Tuning a minibinder for a transposase helix-turn-helix domain

The target is the Transposase Helix-turn-helix domain-containing protein from Acanthomorphata.

Target sequence: MVLDSQSRRHKPSVWAFNRVSEWWNIVVPGFTNAQWVQNFRMSEETLDFLCNKLRPVMERQDTSFHECVTLKKRVAIALWKLATGSEYRSSGHLFGVSATTVCWCVQEFCAAAETVLVPE

Starting minibinder: DKVMDEVSKKFAKLFENPDDDEEKLKKAIKKIFEKYGQPEAYKKLEKALEKNEEKNLIAIIILAFSFLVKALKKNQ

A model of the two together, with the target as the first chain:
């Protein structure tokens, strides 16, 4: 944290990561429908519907694979990665998680999506 | 993972046009699978999509990404 120098209005974009780590908790809840579609390629309503379909599969996996990230956030991370093509490190910084956590979220989401979206 | 980042970027392009024709989308997906040497995974995806005829285009992109990611991670 070298960066008290940027506490005013003219922040260097890189070190603003602490503010960006509140992206999910503060900025995203204020999104309009257009912003949801621009960032996640679907409305919040559609994302919530998807989360509910995934919950039986992903919630049972929580204690084995993830401990600090809610189901909705894990799904959002995976969708962000898929929808934007952002690198693991950049995605992790944006959501306030490690790049390794982003990787696990993507893998978890893909496995759950196969289970839920492909009937037997 | 650098391969995974490349794959993500290719799929993000597909995601930009969620209302694309299903055949156009499937053709683009097949090319991506071939680029990463996964024609067998594409055949599995194709079978899964036929069972899910009523899925929208967003669901197709999600499943395709999932199948390719899984195949690349388990590449033996």
């Amino acid at each position: 944290m070298v960066l008290d120098s940027q506490s005013r209005r003219h922040k260097p974009s890189v070190w603003a990561f602490n503010r960006v780590s509140e992206w999910w908790n503060i900025v995203v809840p204020g999104f309009t429908n257009a912003q949801w579609v621009q960032n996640f390629r679907m409305s919040e309503e559609t994302l919530d519907f998807l989360c509910n379909k995934l919950r039986p599969v992903m919630e049972r996996q929580d204690t084995s694979f993830h401990e600090c990230v809610t189901l909705k956030k894990r799904v959002a991370i995976a969708l962000w990665k898929l929808a934007t093509g952002s690198e693991y490190r950049s995605s992790g910084h944006l959501f306030g998680v490690s790049a390794t956590t982003v990787c696990w979220c993507v893998q978890e989401f893909c496995a759950a999506a196969e289970t839920v979206l492909v009937p037997e | 993972d650098k391969v995974m980042d490349e794959v993500s970027k290719k799929f993000a392009k597909l995601f930009e046009n969620p209302d694309d024709d299903e055949e156009k989308l499937k053709k683009a997906i097949k090319k991506i699978f071939e680029k990463y040497g996964q024609p067998e995974a594409y055949k599995k995806l194709e079978k899964a999509l036929e069972k899910n005829e009523e899925k929208n285009l967003i669901a197709i992109i999600i499943l395709a990404f999932s199948f390719l990611v899984k195949a690349l991670k388990k590449n033996q």

All structures and binding outcomes here are computed rather than measured.

1. The starting design is our first template, the design each variant is compared with. Its D5, in helix 1, forms a salt bridge with target K81 and lies against the like-charged E87, while its F65, in helix 4, touches target L82 and C110. What is the expected affinity change for D5E+F65K? A decrease. The model cannot place the variant reliably. Putting a charged lysine against a nonpolar surface is probably costly, though the longer acid may contribute too.

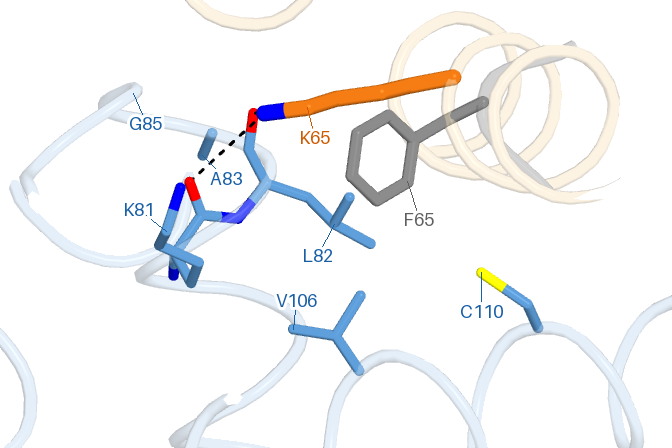
F65K near target K81, L82, V106 and C110, with the old side chain gray, the new one orange and target residues blue. Each close-up shows one of several predicted models, with close polar atoms joined by dashes; some don't hold up in repeat predictions, and the text doesn't count them.

2. Binder F15, in helix 1, rests against target R41, L82 and A83, and F65 meets L82 as well. F15L+F65M: keep or toss? Toss, as predicted binding worsens. No dependable bound structure emerges. Both replacements are hydrophobic, so greasiness alone seems insufficient, and at least one of these sites may need a broad, flat ring.

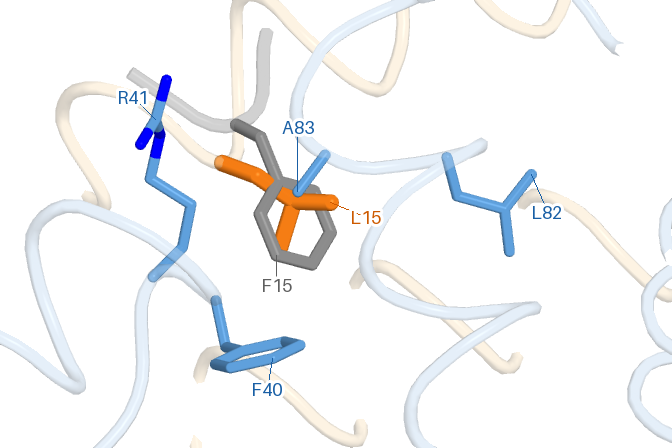
F15L beside target F40, R41, L82 and A83.

3. Binder S8, in helix 1, sits against target G85, and binder F67, in helix 4, against target E114. With S8Y+F67P, would the binder hold on more firmly? No, less firmly, the model predicts, and it leaves the binding arrangement uncertain. Tyrosine could crowd the target's loop, and proline could disrupt the binder's helix by removing a backbone hydrogen bond.

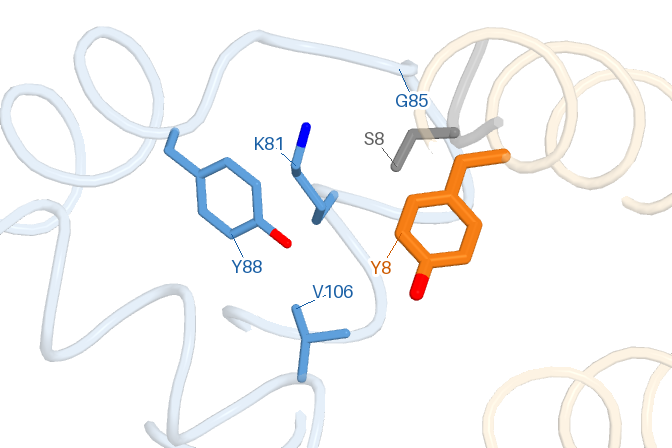
S8Y, laid onto the earlier design's pose, near target K81, G85, Y88 and V106.

4. Binder I62, in helix 4, contacts target F109. Is there any binding benefit from I62F? None, it is a predicted liability. The variant has no trustworthy placement on the target. Pairing two aromatic rings sounds attractive, but a space that suits isoleucine may not accept a longer, rigid side chain.

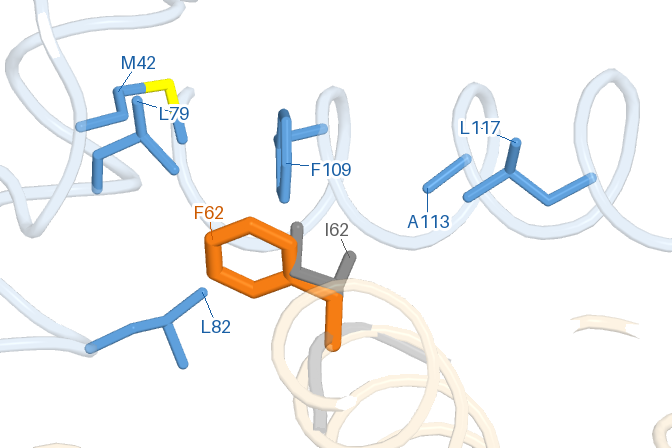
I62F among target M42, L79, L82, F109 and L117.

5. Back at binder S8, the serine lies against target G85. How is affinity expected to change with S8V? It falls, and the model cannot settle on a complex. Valine is only modestly larger, but it branches close to the backbone and has no hydroxyl. That suggests a snug site, a need for a polar group, or both.

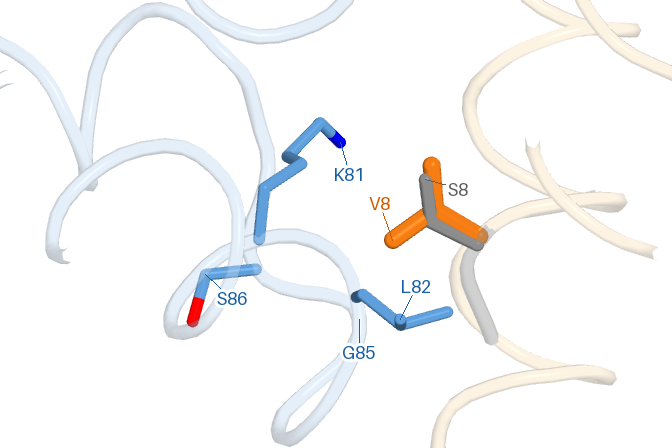
S8V, laid onto the earlier design's pose, near target K81, L82, G85 and S86.

6. Binder S66, in helix 4, touches target C110 and E114, hydrogen bonding to the backbone of the first and to the second as well. Should we keep or toss S66A? Keep it: predicted binding improves, and this becomes the template. A66 retains only the C110 contact, while binder F67 now reaches target V118. The hydrogen bonds were apparently dispensable. Alanine favors helices and spares the cost of stripping water from a hydroxyl, which may explain the gain.

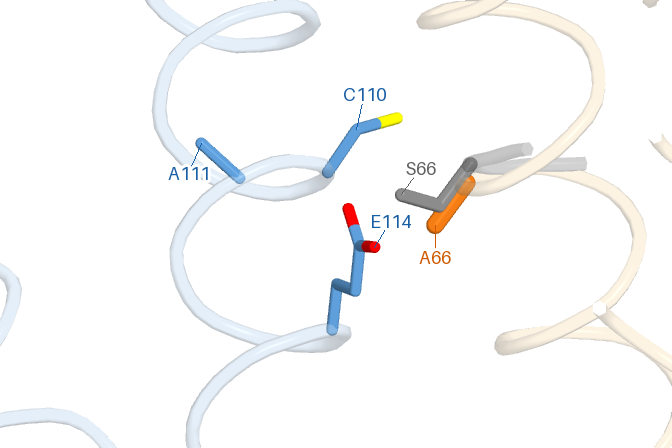
S66A beside target C110, A111 and E114.

7. Binder A48, in helix 3, touches target V118. Would A48F give a firmer grip? No, the predicted grip is far weaker, with no reliable bound arrangement. If a methyl group already reaches the target here, a phenyl ring probably has nowhere to go.

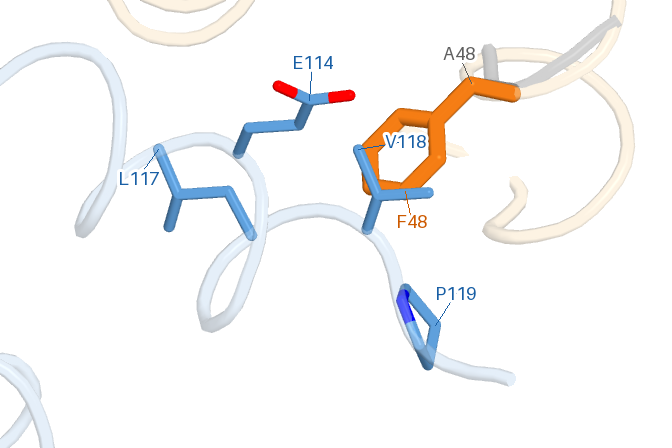
A48F, laid onto the earlier design's pose, near target E114, L117, V118 and P119.

8. In the present template, binder S8 hydrogen bonds to target K81 and touches G85, while binder F65 covers target L82, V106 and C110. Does S8W+F65V bring any benefit? None, it is a major liability in the prediction. The model finds no convincing complex. Tryptophan may overfill one site while valine underfills the other, and the two effects cannot be separated.

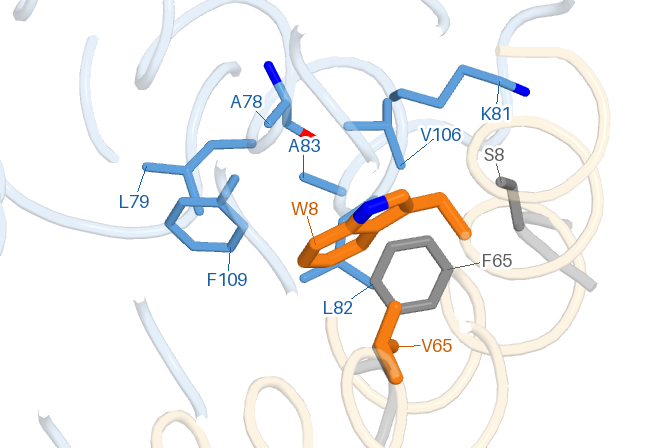
S8W+F65V, laid onto the earlier design's pose, near target K81, L82, V106 and F109.

9. Binder K70, in helix 4, lies along target E114 and forms a salt bridge with it. What should K70R do to affinity? The prediction is an increase, and the variant takes over as template. R70 preserves the salt bridge and also touches target C110 and A111, while binder I62 picks up target L82. Arginine's longer reach and flat tip likely let it cover more of the target helix without giving up the charge pair.

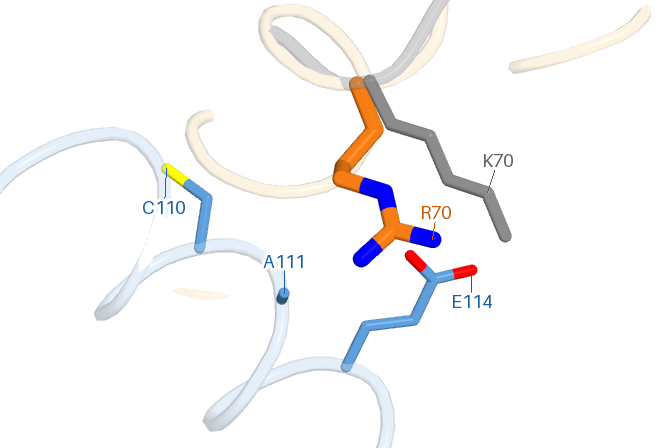
K70R with target C110, A111 and E114.

10. Binder I62 now contacts target L82 and F109, and R70 holds the salt bridge to target E114. I62Y+R70Q: keep or toss? Toss, because computed binding worsens. Y62 leaves F109 for target M42, L79 and L82, hydrogen bonding to the L79 backbone. Q70 touches C110, A111 and E114 but cannot form a salt bridge. Binder K51 gains target P119, while helix 1 loses contacts with target G85, E87 and Y88. The lost charge could matter, and so could a ring that shifts the binder, which would fit round 4.

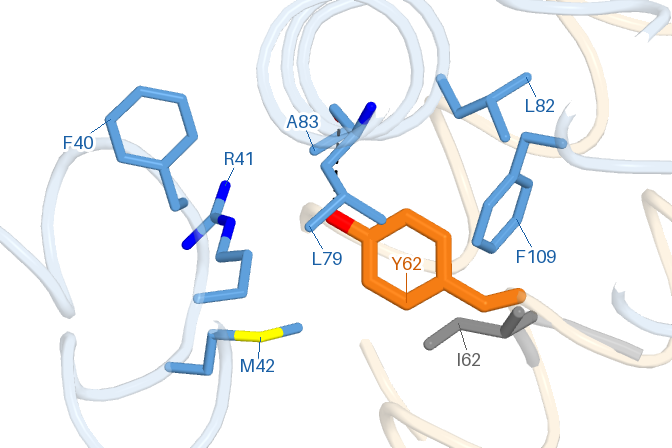
I62Y among target M42, L79, L82 and F109.

11. Binder A59, in helix 4, has no consistent contact with the target. Would the binder hold more firmly with A59M? No, about as firmly as before in the model, so the template stands. M59 reaches target L50, binder I62 gains L79, and binder R70 lies closer against E114, but binder K73 loses target Q107. The gains may simply be offset, since new contacts need not add up to a better interface.

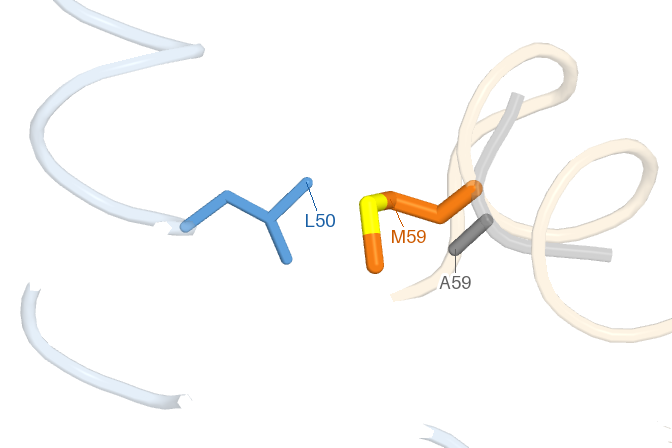
A59M beside target L50.

12. Early in helix 1, binder M4 touches target Y88, and binder D5 pairs with target K81 next to E87. Any benefit from M4F+D5M? None, and the predicted harm is large. The model no longer docks the binder with any certainty. Methionine removes the repulsion from E87 but also the salt bridge to K81, which may matter more. A poorly fitting F4 is another possible cause.

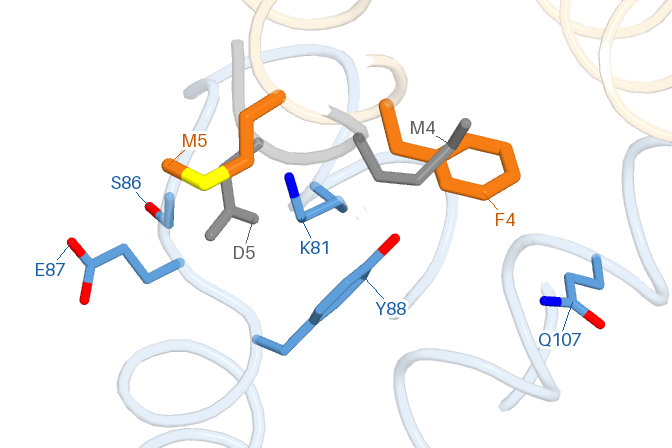
M4F+D5M near target K81, S86, E87 and Y88.

13. Binder I61, in helix 4, only grazes target L82. What affinity change is expected for I61A? A large decrease, with no dependable structure for the complex. So faint a contact does not explain the result. Isoleucine may instead support the binder's own core, holding the neighboring interface residues in position.

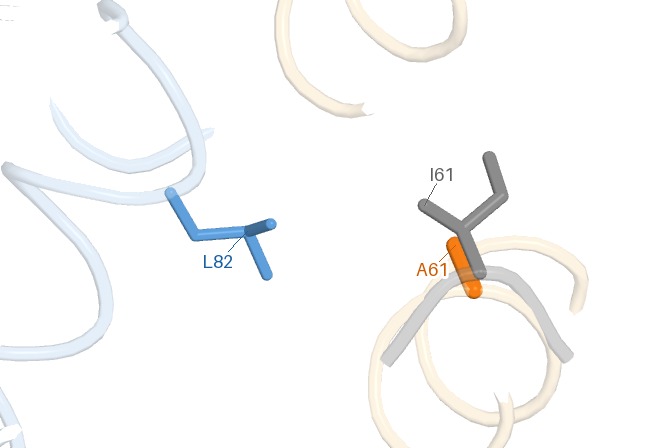
I61A next to target L82.

14. Binder S8 lies against target G85, and binder V69, in helix 4, against target C110. Is S8Y+V69P one to keep or toss? Toss, as predicted binding drops sharply. The variant's position on the target is unresolved. As in round 3, a bulky residue at position 8 comes with a proline in the helix that carries much of the interface, and either could be responsible.

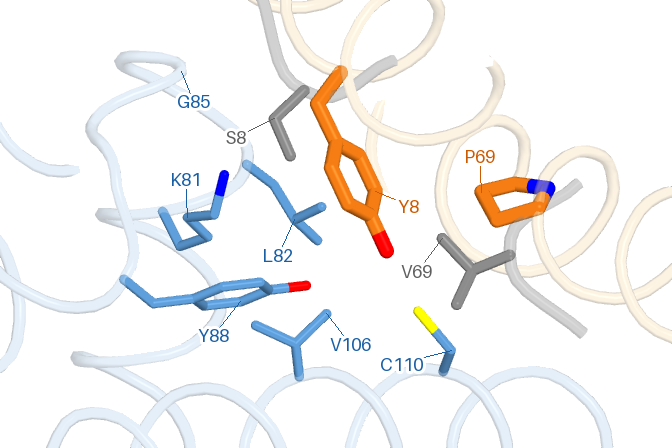
S8Y+V69P near target K81, G85, Y88, V106 and C110.

15. Binder A59 still lacks a regular partner, while binder F67 touches target E114 and V118. Would A59M+F67L hold the target more firmly? Yes, far more firmly by prediction, and it becomes the template. M59 meets target L50, and L67 keeps both of phenylalanine's partners. Elsewhere, binder K44 forms a salt bridge with target E114, binder D5 reaches Y88, and binder I58 reaches M42. A59M alone made no real difference in round 11, which points to F67L, by itself or in concert with methionine. The smaller leucine may let the helices seat better.

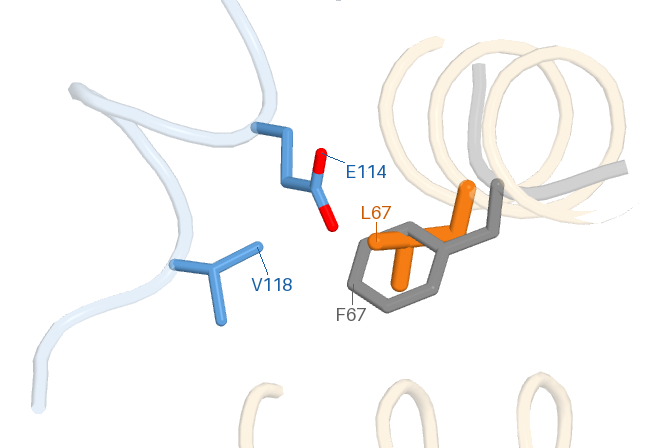
F67L against target E114 and V118.

16. Binder A12, in helix 1, touches target T84, whereas binder L45, in helix 3, makes no lasting target contact. Is there a binding benefit from A12S+L45F? Yes, a predicted benefit, and both changes enter the template. S12 stays against T84, and F45 still has no regular target partner. Binder D5 gains a hydrogen bond to the target Y88 backbone, binder M59 reaches L117, and binder I61 settles against L82. The effect looks indirect, perhaps a small repacking of the binder, and neither change can be credited alone.

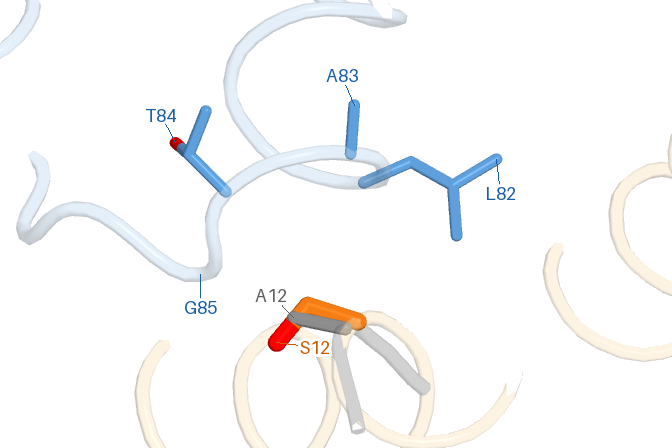
A12S beside target L82, A83, T84 and G85.

17. Binder V69 rests on target C110. What is the expected affinity change for V69E? None to speak of, so the template is retained. E69 keeps C110 and adds target Q107, to which binder K73 now hydrogen bonds, while binder D5 sits near the like-charged target E87. Position 69 is probably exposed enough to tolerate a charge without profiting from it.

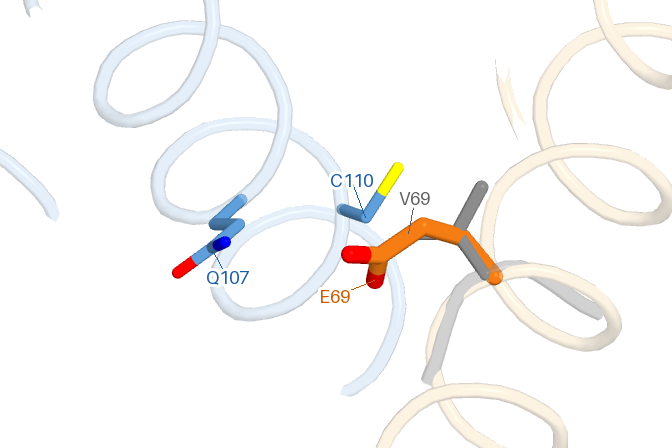
V69E with target Q107 and C110.

18. Binder A48 touches target V118, and binder F65 covers target L82, V106 and C110. A48W+F65Y: keep or toss? Toss, since modelled binding is far worse. W48 trades V118 for a hydrogen bond to the target L117 backbone, and Y65 keeps the same partners. Binder L63 gains V118, but binder K51 loses P119, I61 loses L82, and D5 loses its hydrogen bond to Y88. Crowding at position 48 would fit round 7, although burying tyrosine's hydroxyl could also hurt.

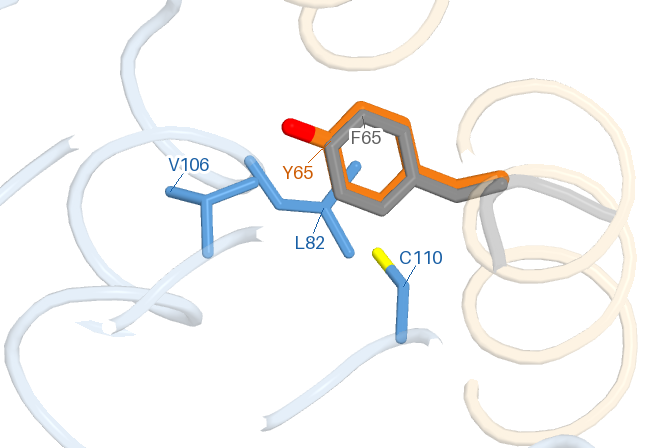
F65Y against target L82, V106 and C110.

The best design overall comes from round 16 and carries A12S+L45F+A59M+S66A+F67L+K70R. Its predicted binding is far better than that of the starting design, and the model is confident about its interface.

Final minibinder: DKVMDEVSKKFSKLFENPDDDEEKLKKAIKKIFEKYGQPEAYKKFEKALEKNEEKNLIMIIILAFALLVRALKKNQ

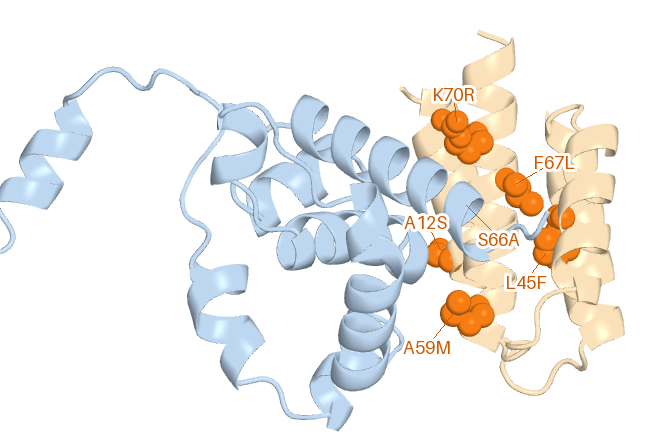
The final complex, with the target pale blue, the binder pale orange and side chains that differ from the start as orange spheres.

What does this target want? The predictions favor a closely fitted hydrophobic center. Binder F11, F15, I61 and F65 gather around target L82, while binder I62 reaches target L50, L79 and F109, with M59 alongside on L50 and L117. Phenylalanine is the safest choice at position 65, though it was only ever replaced together with another residue. The predictions also favor isoleucine at 61 and 62, alanine at 66 against target C110, and leucine at 67, in the company of M59, against target E114 and V118.

Around that center, they favor complementary charges and small side chains. Binder R70 and K44 pair with target E114, and binder D5 with target K81. Serine suits position 8, where it hydrogen bonds to K81, and alanine suits position 48, against V118. Position 69 accepts valine or glutamate.

The predictions argue against larger residues at binder positions 8 and 48, aromatic rings at 62, and trimming I61. Variants that put proline in helix 4 or removed the charge at 5 or 70 also fared worse, though each carried a second change. Throughout, the modelled interface seems to reward a good fit more than an extra hydrogen bond.